Student: What surface of the target, an anti-sigma factor from Nocardia, does this minibinder cover?

The target sequence: MVQVMAGGEGREPVEKADDGSSSARRDTEPGVAVGIRVPAELDQLLMLRSLAETVALIADFTLDAVTDIRVVLDEVATALMLAVAPDAVIDCDFRYDDEAMTVTVRSVSRTEDAFRGNDFGWQLALTLADFLEASTAPFDSALGGYPVLVSFRRVRSHVDGS

The starting binder, 72 residues long: MSSKQALIELLIERIFSQGEKFLRVFDRQLERAEEDPEAGEEIIEQMEELKSAFIRDQRELLDEIARRLEDQ

A model of the two together, with the target as the first chain:
């Protein structure tokens, strides 16, 4: 039965080197990417904050932009950590180029409405980010919750050096 | 009493943390509005929404503290 997929076990080489193209993605996408995956626990918030600040400083963002990135991530991650399904992780990706930092945060929520949009934390994030979007996928029984994705972007400078 | 006291302390810390974040953002958004007249109207609208959310959340935190203090 199993050998059906590849009549000759071509299955293994089919997708194995598969994606040396995965590594080629970094070659075809502009910018630098750094990622981290942590348990969705509040004591891990320090690690997310510290990485966000470090990446933005190394990338030579202004101090105002570094602070904005950290604050937005803090509000987004806090909201997720309060809403997560059991044993969830937070997967956070920082990507930057010569224009902006884009941060993508993924987790699994136990509810559909982890981001209600009217509290201070969300409004603060909307104020500080140049782009902010959240989405929630339908319940996924394999994950035991609702997959969530938040993406935000902060440009390097709005006003010279302020 | 440590759990009740600890929860009240956390609520107080959130009040101050939210206040600090609001004041810092308010100052910078005001500067942005002054320096970019074309974006100024949108910035002011965002500030009004941020202010409304701040006042509401602060009131909710204070109400929660008051409820826990009455529960003695």
């Amino acid at each position: 039965m199993v050998q059906v997929m590849a009549g000759g076990e071509g299955r293994e080489p089919v997708e194995k080197a598969d994606d040396g193209s995965s590594s080629a993605r970094r070659d075809t996408e502009p910018g630098v990417a750094v990622g981290i995956r942590v348990p969705a626990e509040l004591d891990q918030l320090l690690m997310l904050r510290s990485l966000a600040e470090t990446v933005a400083l190394i990338a030579d963002f202004t101090l105002d932009a570094v602070t904005d990135i950290r604050v937005v991530l803090d509000e987004v991650a806090t909201a997720l950590m309060l809403a997560v399904a059991p044993d969830a992780v937070i997967d956070c990706d920082f990507r930057y180029d010569d224009e902006a930092m884009t941060v993508t945060v993924r987790s699994v929520s136990r509810t559909e409405d982890a981001f209600r949009g009217n509290d201070f934390g969300w409004q603060l994030a909307l104020t500080l980010a140049d782009f902010l979007e959240a989405s929630t996928a339908p319940f996924d029984s394999a994950l035991g919750g609702y997959p969530v994705l938040v993406s935000f972007r902060r440009v390097r400078s709005h006003v010279d050096g302020s | 009493m440590s759990s009740k006291q600890a929860l009240i302390e956390l609520l107080i810390e959130r009040i101050f943390s939210q206040g600090e974040k609001f004041l810092r953002v308010f100052d910078r958004q005001l500067e942005r509005a002054e320096e970019d007249p074309e974006a100024g109207e949108e910035i002011i609208e965002q500030m009004e929404e941020l202010k409304s959310a701040f006042i509401r959340d602060q009131r909710e935190l204070l109400d929660e503290i008051a409820r826990r203090l009455e529960d003695q």

Tutor: A mostly helical patch, where the target's F120, L124 and L128 lie beside the acidic D68, D74 and E75. Two binder helices rest against it. The structures and effects here all come from prediction, and none is measured.

Student: What about R28H with D57F? The binder's R28 forms a salt bridge with the target's D68, and its D57 touches the target's F120 and hydrogen-bonds to that residue's backbone.

Tutor: This mutant is predicted to bind much more weakly, with no reliable pose. Histidine is shorter and mostly uncharged, and phenylalanine cannot make that hydrogen bond, so either could be responsible.

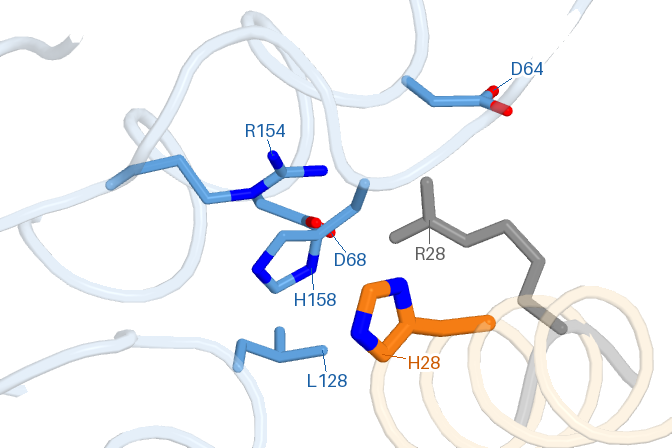
R28H near the target's D64, D68 and R154, with the old side chain gray, the new one orange and target residues blue. Here and below, any dashes link polar atoms that lie close in one sampled model; the text goes by what most predictions agree on, which may be fewer bonds.

Student: And R28Y alone, replacing that same partner of D68?

Tutor: It is computed to be strongly unfavorable, again without a trustworthy pose. Position 28 probably needs a positive charge for D68, despite the target's R154 nearby.

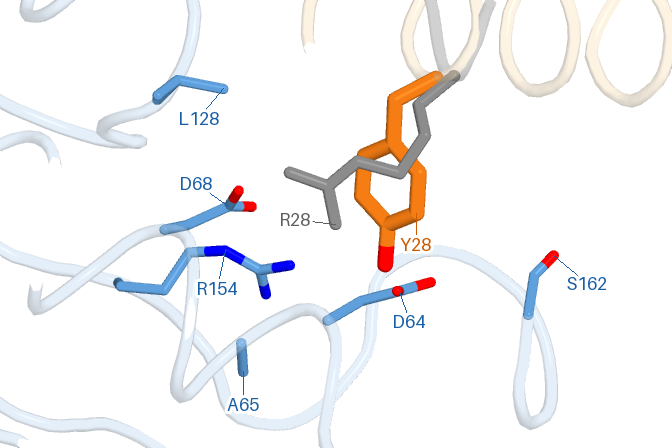
R28Y overlaid on the earlier pose, near the target's D68, L128 and R154.

Student: What does K21M do? The binder's K21 pairs with the target's D74 and E75 and lies against F120 and L124.

Tutor: Weaker binding is predicted, and the placement becomes uncertain. Methionine keeps a greasy chain but presumably offers the acids too little.

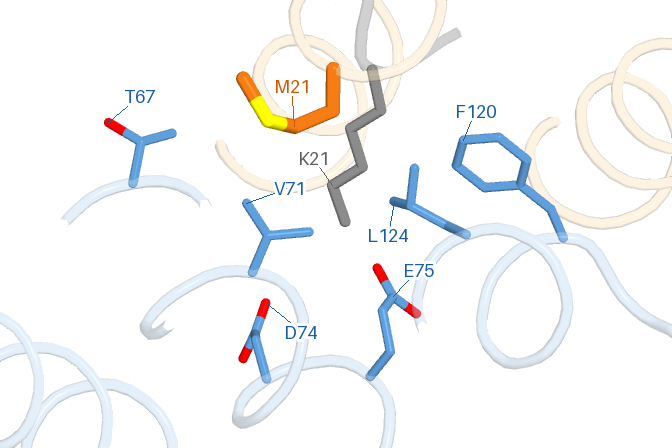
K21M among the target's D74, E75, F120 and L124.

Student: Suppose that lysine changes through K21Y, alongside L50V? The binder's L50 touches the target's F120, Q123 and L124.

Tutor: The pair is predicted to bind more tightly and becomes the best design so far. Y21 rests on the target's V71, D74, E75, F120 and L124 and hydrogen-bonds to D74, while V50 touches only F120. The binder's Q18 gains a hydrogen bond to E75, and its R24 and R28 reach L128. A ring with a hydroxyl plausibly suits this partly greasy, partly acidic spot, though neither mutation is isolated.

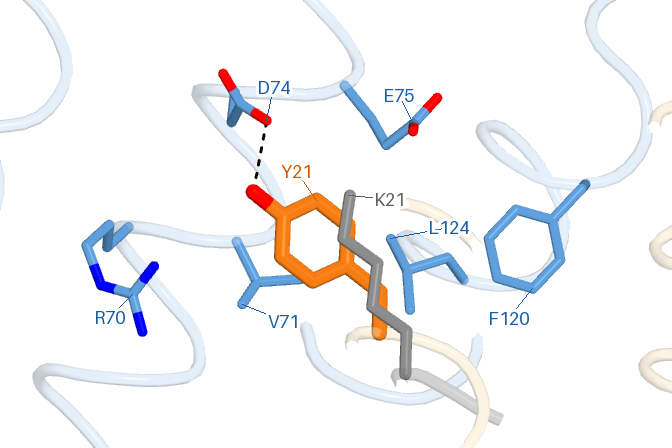
K21Y beside the target's V71, D74, E75, F120 and L124.

Student: Building on that, what about E49F? The binder's E49 only grazes the target's Q123.

Tutor: That is computed to be unfavorable. F49 merely brushes the target's N118, and the binder's D57 loses a hydrogen bond to the backbone of D119. The ring apparently finds little to cover.

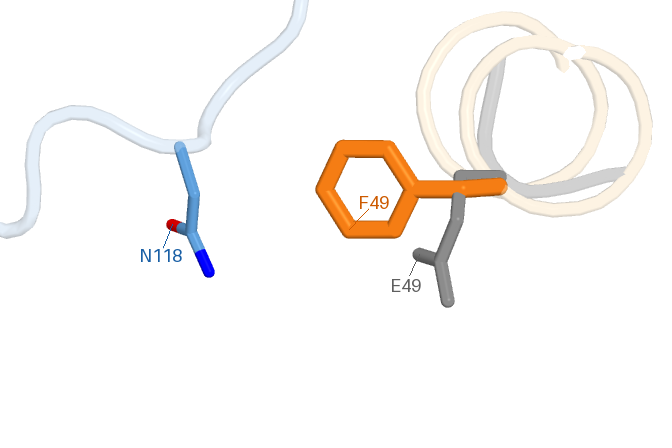
E49F by the target's N118, with the old binder overlaid on the new pose.

Student: How about R14Q? The binder's R14 makes a salt bridge with the target's E75 and touches T78.

Tutor: Predicted binding is essentially unchanged, so R14 stays. The binder shifts, and Q14 hydrogen-bonds to T78 and the backbone of D74. The binder's L7 and L10 gain contacts around the target's L42 and L46, while Y21 loses V71 and D74. The gains and losses may cancel.

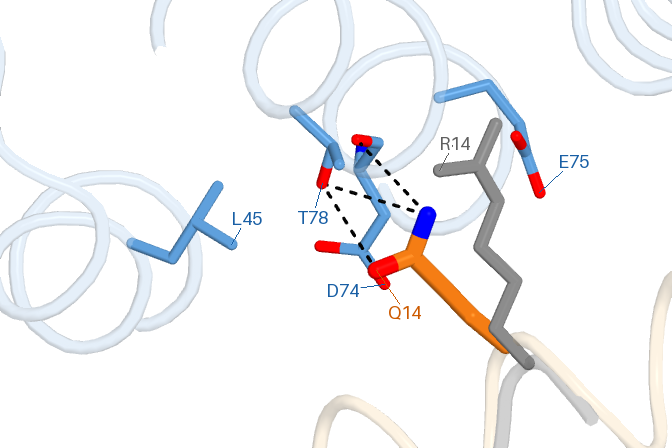
R14Q by the target's D74, E75 and T78, with the old binder overlaid on the new pose.

Student: And R24W? The binder's R24 has salt bridges to the target's D64 and D68, hydrogen-bonds to the D64 backbone, and touches T67 and L128.

Tutor: It is computed to be favorable, giving a new best design so far. W24 lies across D64, T67 and L128 and hydrogen-bonds to D68, although the binder's V25 lets go of T127. The broad ring probably makes up for the lost charge by covering surface while its NH serves the acid.

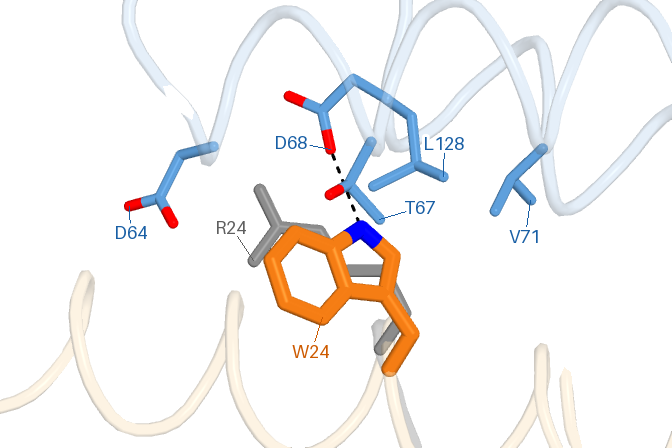
R24W against the target's D64, T67, D68 and L128.

Student: With W24 in place, what about L10Q and R14H? The binder's L10 sits on the target's L42 and L45, and R14 still meets E75 and T78.

Tutor: Much weaker binding is predicted, with no dependable pose. Glutamine may suit those leucines poorly, or histidine may fail to replace arginine's reach.

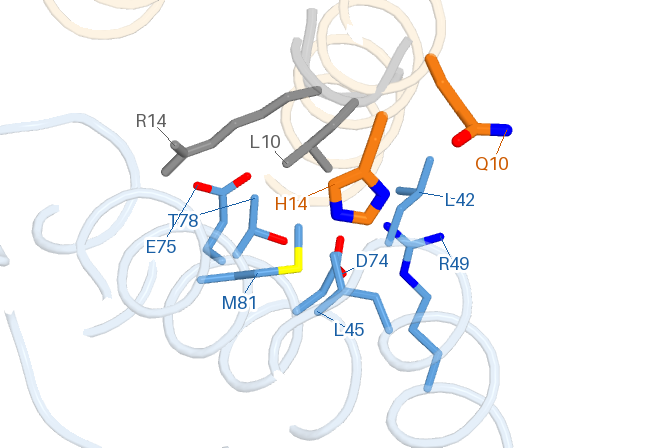
L10Q and R14H overlaid on the earlier pose, near the target's L42, L45, E75 and T78.

Student: What of A6S with E9Y? The binder's A6 just brushes the target's L42, and E9 has no lasting contact.

Tutor: Together they are computed to be very unfavorable. Neither new residue holds onto the target, yet the pose moves: the binder's Q18 and Y21 stop packing against E75, and W24 leaves D64. The contacts don't explain why it moves.

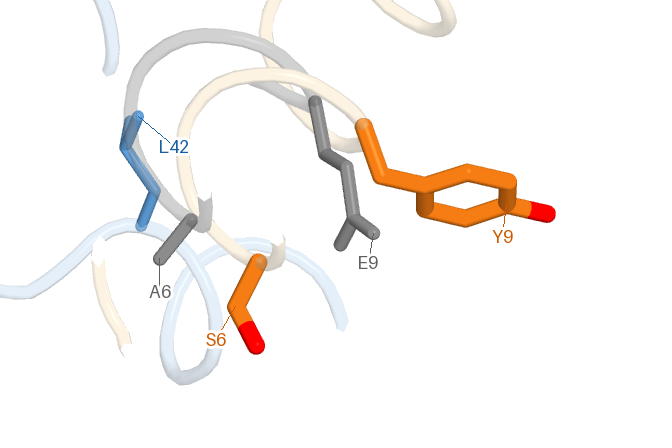
A6S and E9Y with the target's L42.

Student: How do A53M and D57S fare? The binder's A53 touches the target's D119, F120 and Q123, while D57 touches D119 and F120 and bonds to the F120 backbone.

Tutor: This mutant is predicted to bind more weakly. Both new residues touch F120, but the backbone bond goes, as do the contacts of Y21 with F120 and Q18 with E75. Added bulk or the missing bond could unsettle the fit.

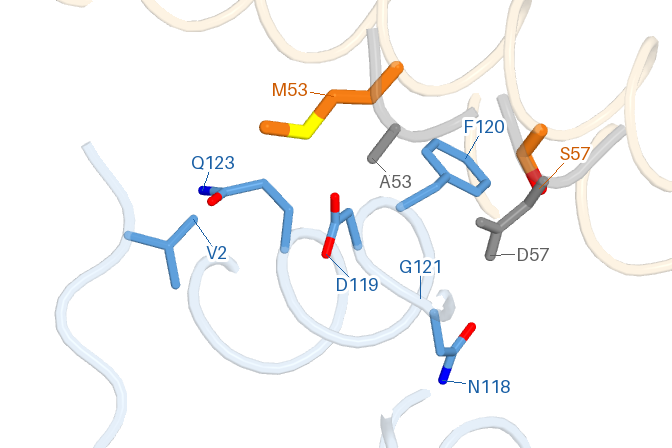
A53M and D57S near the target's D119, F120 and Q123.

Student: And A53K alone, at that same spot against D119, F120 and Q123?

Tutor: The computed effect is strongly unfavorable, and no convincing pose emerges. Although D119 offers an opposite charge, there may be too little room for a long side chain, which would also fit the methionine result.

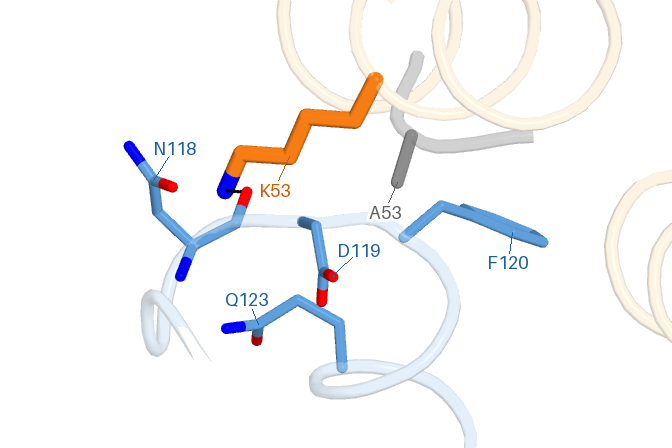
A53K beside the target's D119, F120 and Q123.

Student: What about R14S with Y21L? R14 pairs with E75, and Y21 spans V71, E75, F120 and L124 while bonding to D74.

Tutor: Binding is predicted to be far weaker, and the pose is unresolved. Leucine, like methionine earlier, cannot hydrogen-bond to the acids, but shortening residue 14 may matter as much.

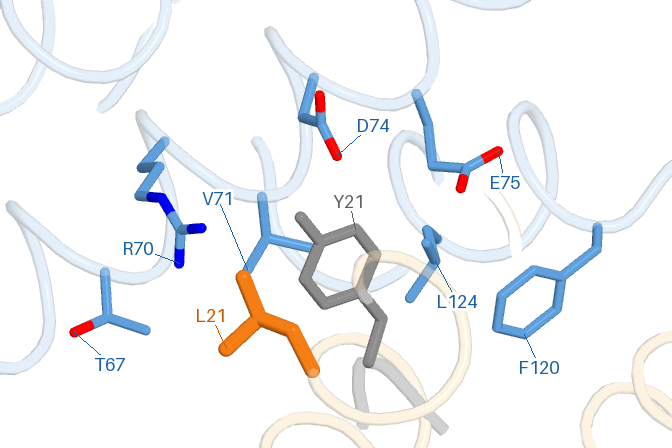
Y21L overlaid on the earlier pose, among the target's V71, D74, F120 and L124.

Student: And K4A with V50I? The binder's K4 makes no consistent target contact, and V50 touches F120.

Tutor: Tighter binding is predicted, so this is now the best design so far. A4 stays off the target, I50 reaches T127 as well as F120, and V25 regains T127. Isoleucine's extra carbon may fill a gap, though K4A could contribute indirectly.

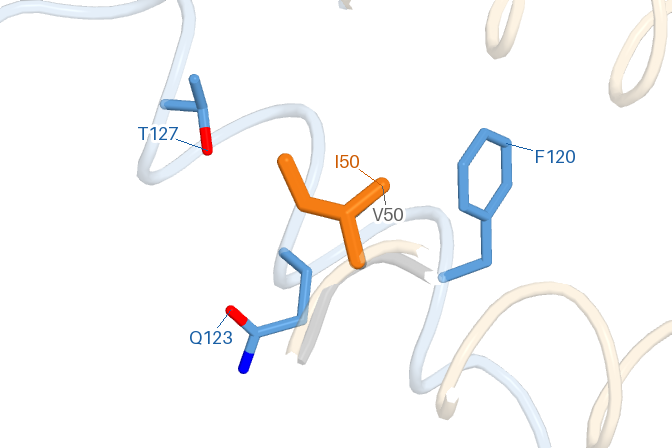
V50I near the target's F120, Q123 and T127.

Student: From there, what about L10N and V25F? The binder's L10 now lies on the target's M81 and L82, and V25 on L124, T127 and L128.

Tutor: They are computed to be highly unfavorable. The binder shifts, N10 touches L42 instead, and F25 no longer meets L128. The binder's L11 and R14 also leave L82. A polar residue on a greasy patch or an oversized ring could each explain it.

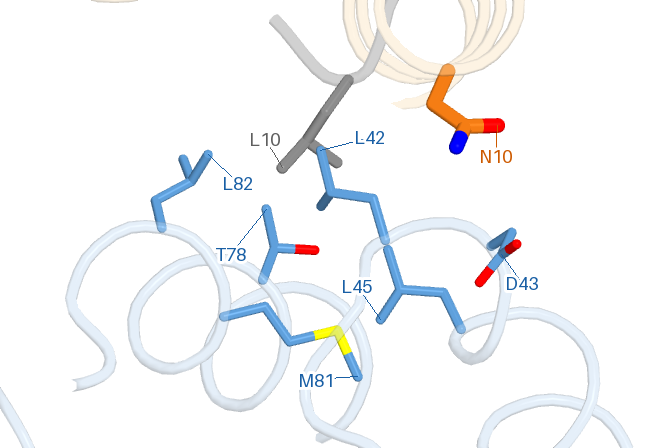
L10N with the target's L42, M81 and L82.

Student: What happens with R14S and I50L? Here R14 meets the target's E75, T78, L82 and N118, and I50 meets F120 and T127.

Tutor: The mutant is predicted to bind much more weakly. S14 scarcely reaches T78, and L50 trades T127 for Q123. Since glutamine was tolerated at 14, serine may simply be too short, but the change at 50 clouds that reading.

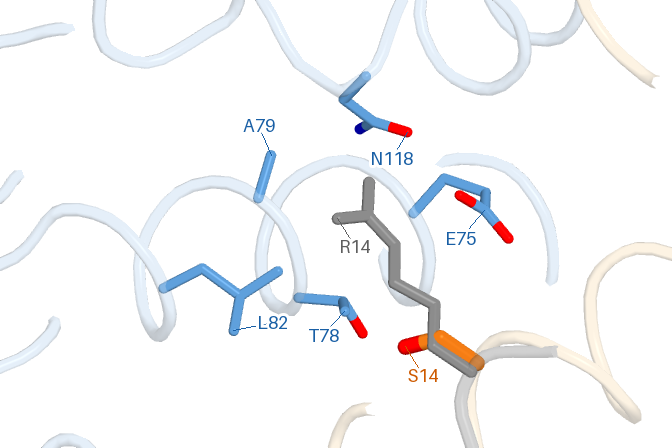
R14S near the target's E75, T78, L82 and N118.

Student: And L10N with F22Q? L10 covers M81 and L82, and the binder's F22 touches the target's F120.

Tutor: That combination is computed to be sharply unfavorable and yields no credible pose. Both mutations put amides against hydrophobic partners, so either may be costly.

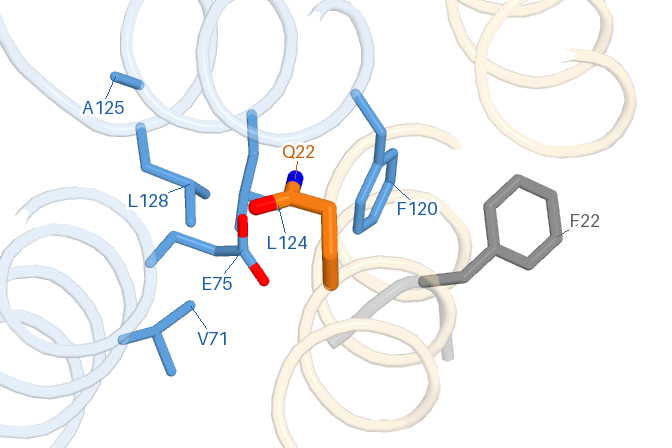
F22Q overlaid on the earlier pose, near the target's F120 and L124.

Student: What about F22L with D57V? F22 rests on F120, and D57 touches the target's N118 and hydrogen-bonds to the backbones of D119 and F120.

Tutor: Far weaker binding is predicted, with the placement in doubt. Valine removes a like charge near D119 but cannot accept those bonds, and leucine gives F120 a smaller partner. Their shares are unknown.

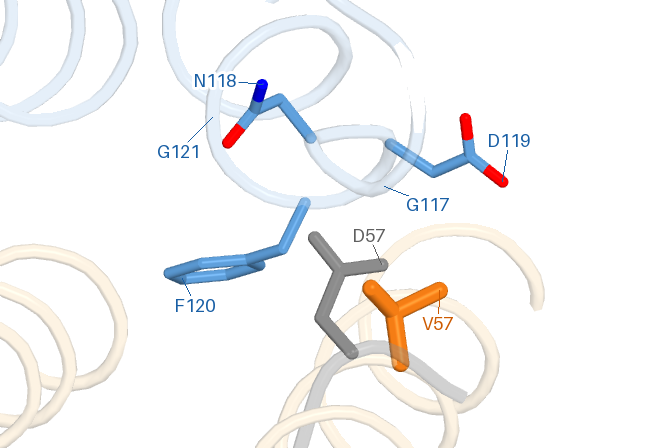
D57V overlaid on the earlier pose, by the target's N118, D119 and F120.

Student: And R28W? R28 now pairs with D68, touches L128 and hydrogen-bonds to the target's H158.

Tutor: It is computed to be strongly unfavorable, leaving no reliable pose. As with tyrosine, a ring seems unable to replace the long, charged arm that reaches D68.

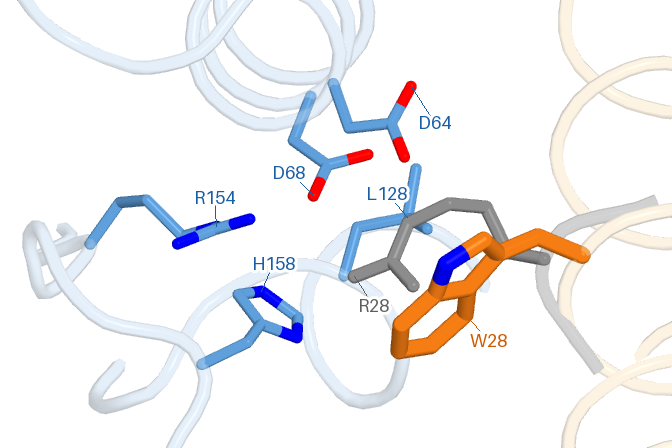
R28W overlaid on the earlier pose, near the target's D68, L128 and H158.

Student: Which design comes out best overall?

Tutor: The one carrying K4A, K21Y, R24W and L50I, reached by way of valine at 50. It is predicted to bind much more tightly than the start, with a confidently modelled interface.

Its sequence: MSSAQALIELLIERIFSQGEYFLWVFDRQLERAEEDPEAGEEIIEQMEEIKSAFIRDQRELLDEIARRLEDQ

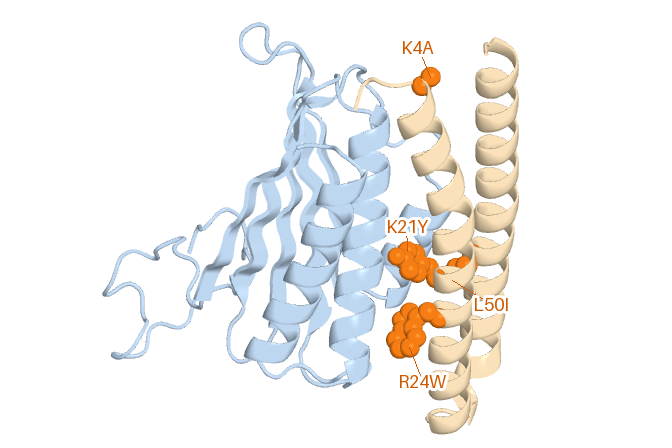
The final complex, with the target pale blue, the binder pale orange and side chains that differ from the start as orange spheres.

Student: So what does this target want from a binder?

Tutor: The predictions favor a hydrophobic cradle for the target's F120, built from the binder's Y21, F22, I50, A53 and F54, with V25 covering L124, T127 and L128. Along the acidic stretch, they favor rings that also donate hydrogen bonds: tyrosine at 21 for D74 and tryptophan at 24 for D68. Position 28 does best as arginine, and position 14 takes a long polar side chain, arginine or glutamine. Less certainly, since they changed only in pairs, 10 suits leucine and 57 suits an aspartate that bonds to the target's backbone.

The predictions argue against rings at 28, long side chains at 53 and phenylalanine at 49. More tentatively, they discourage serine at 14, polar residues at 10 or 22, and a side chain at 21 that offers the acids no hydrogen bond.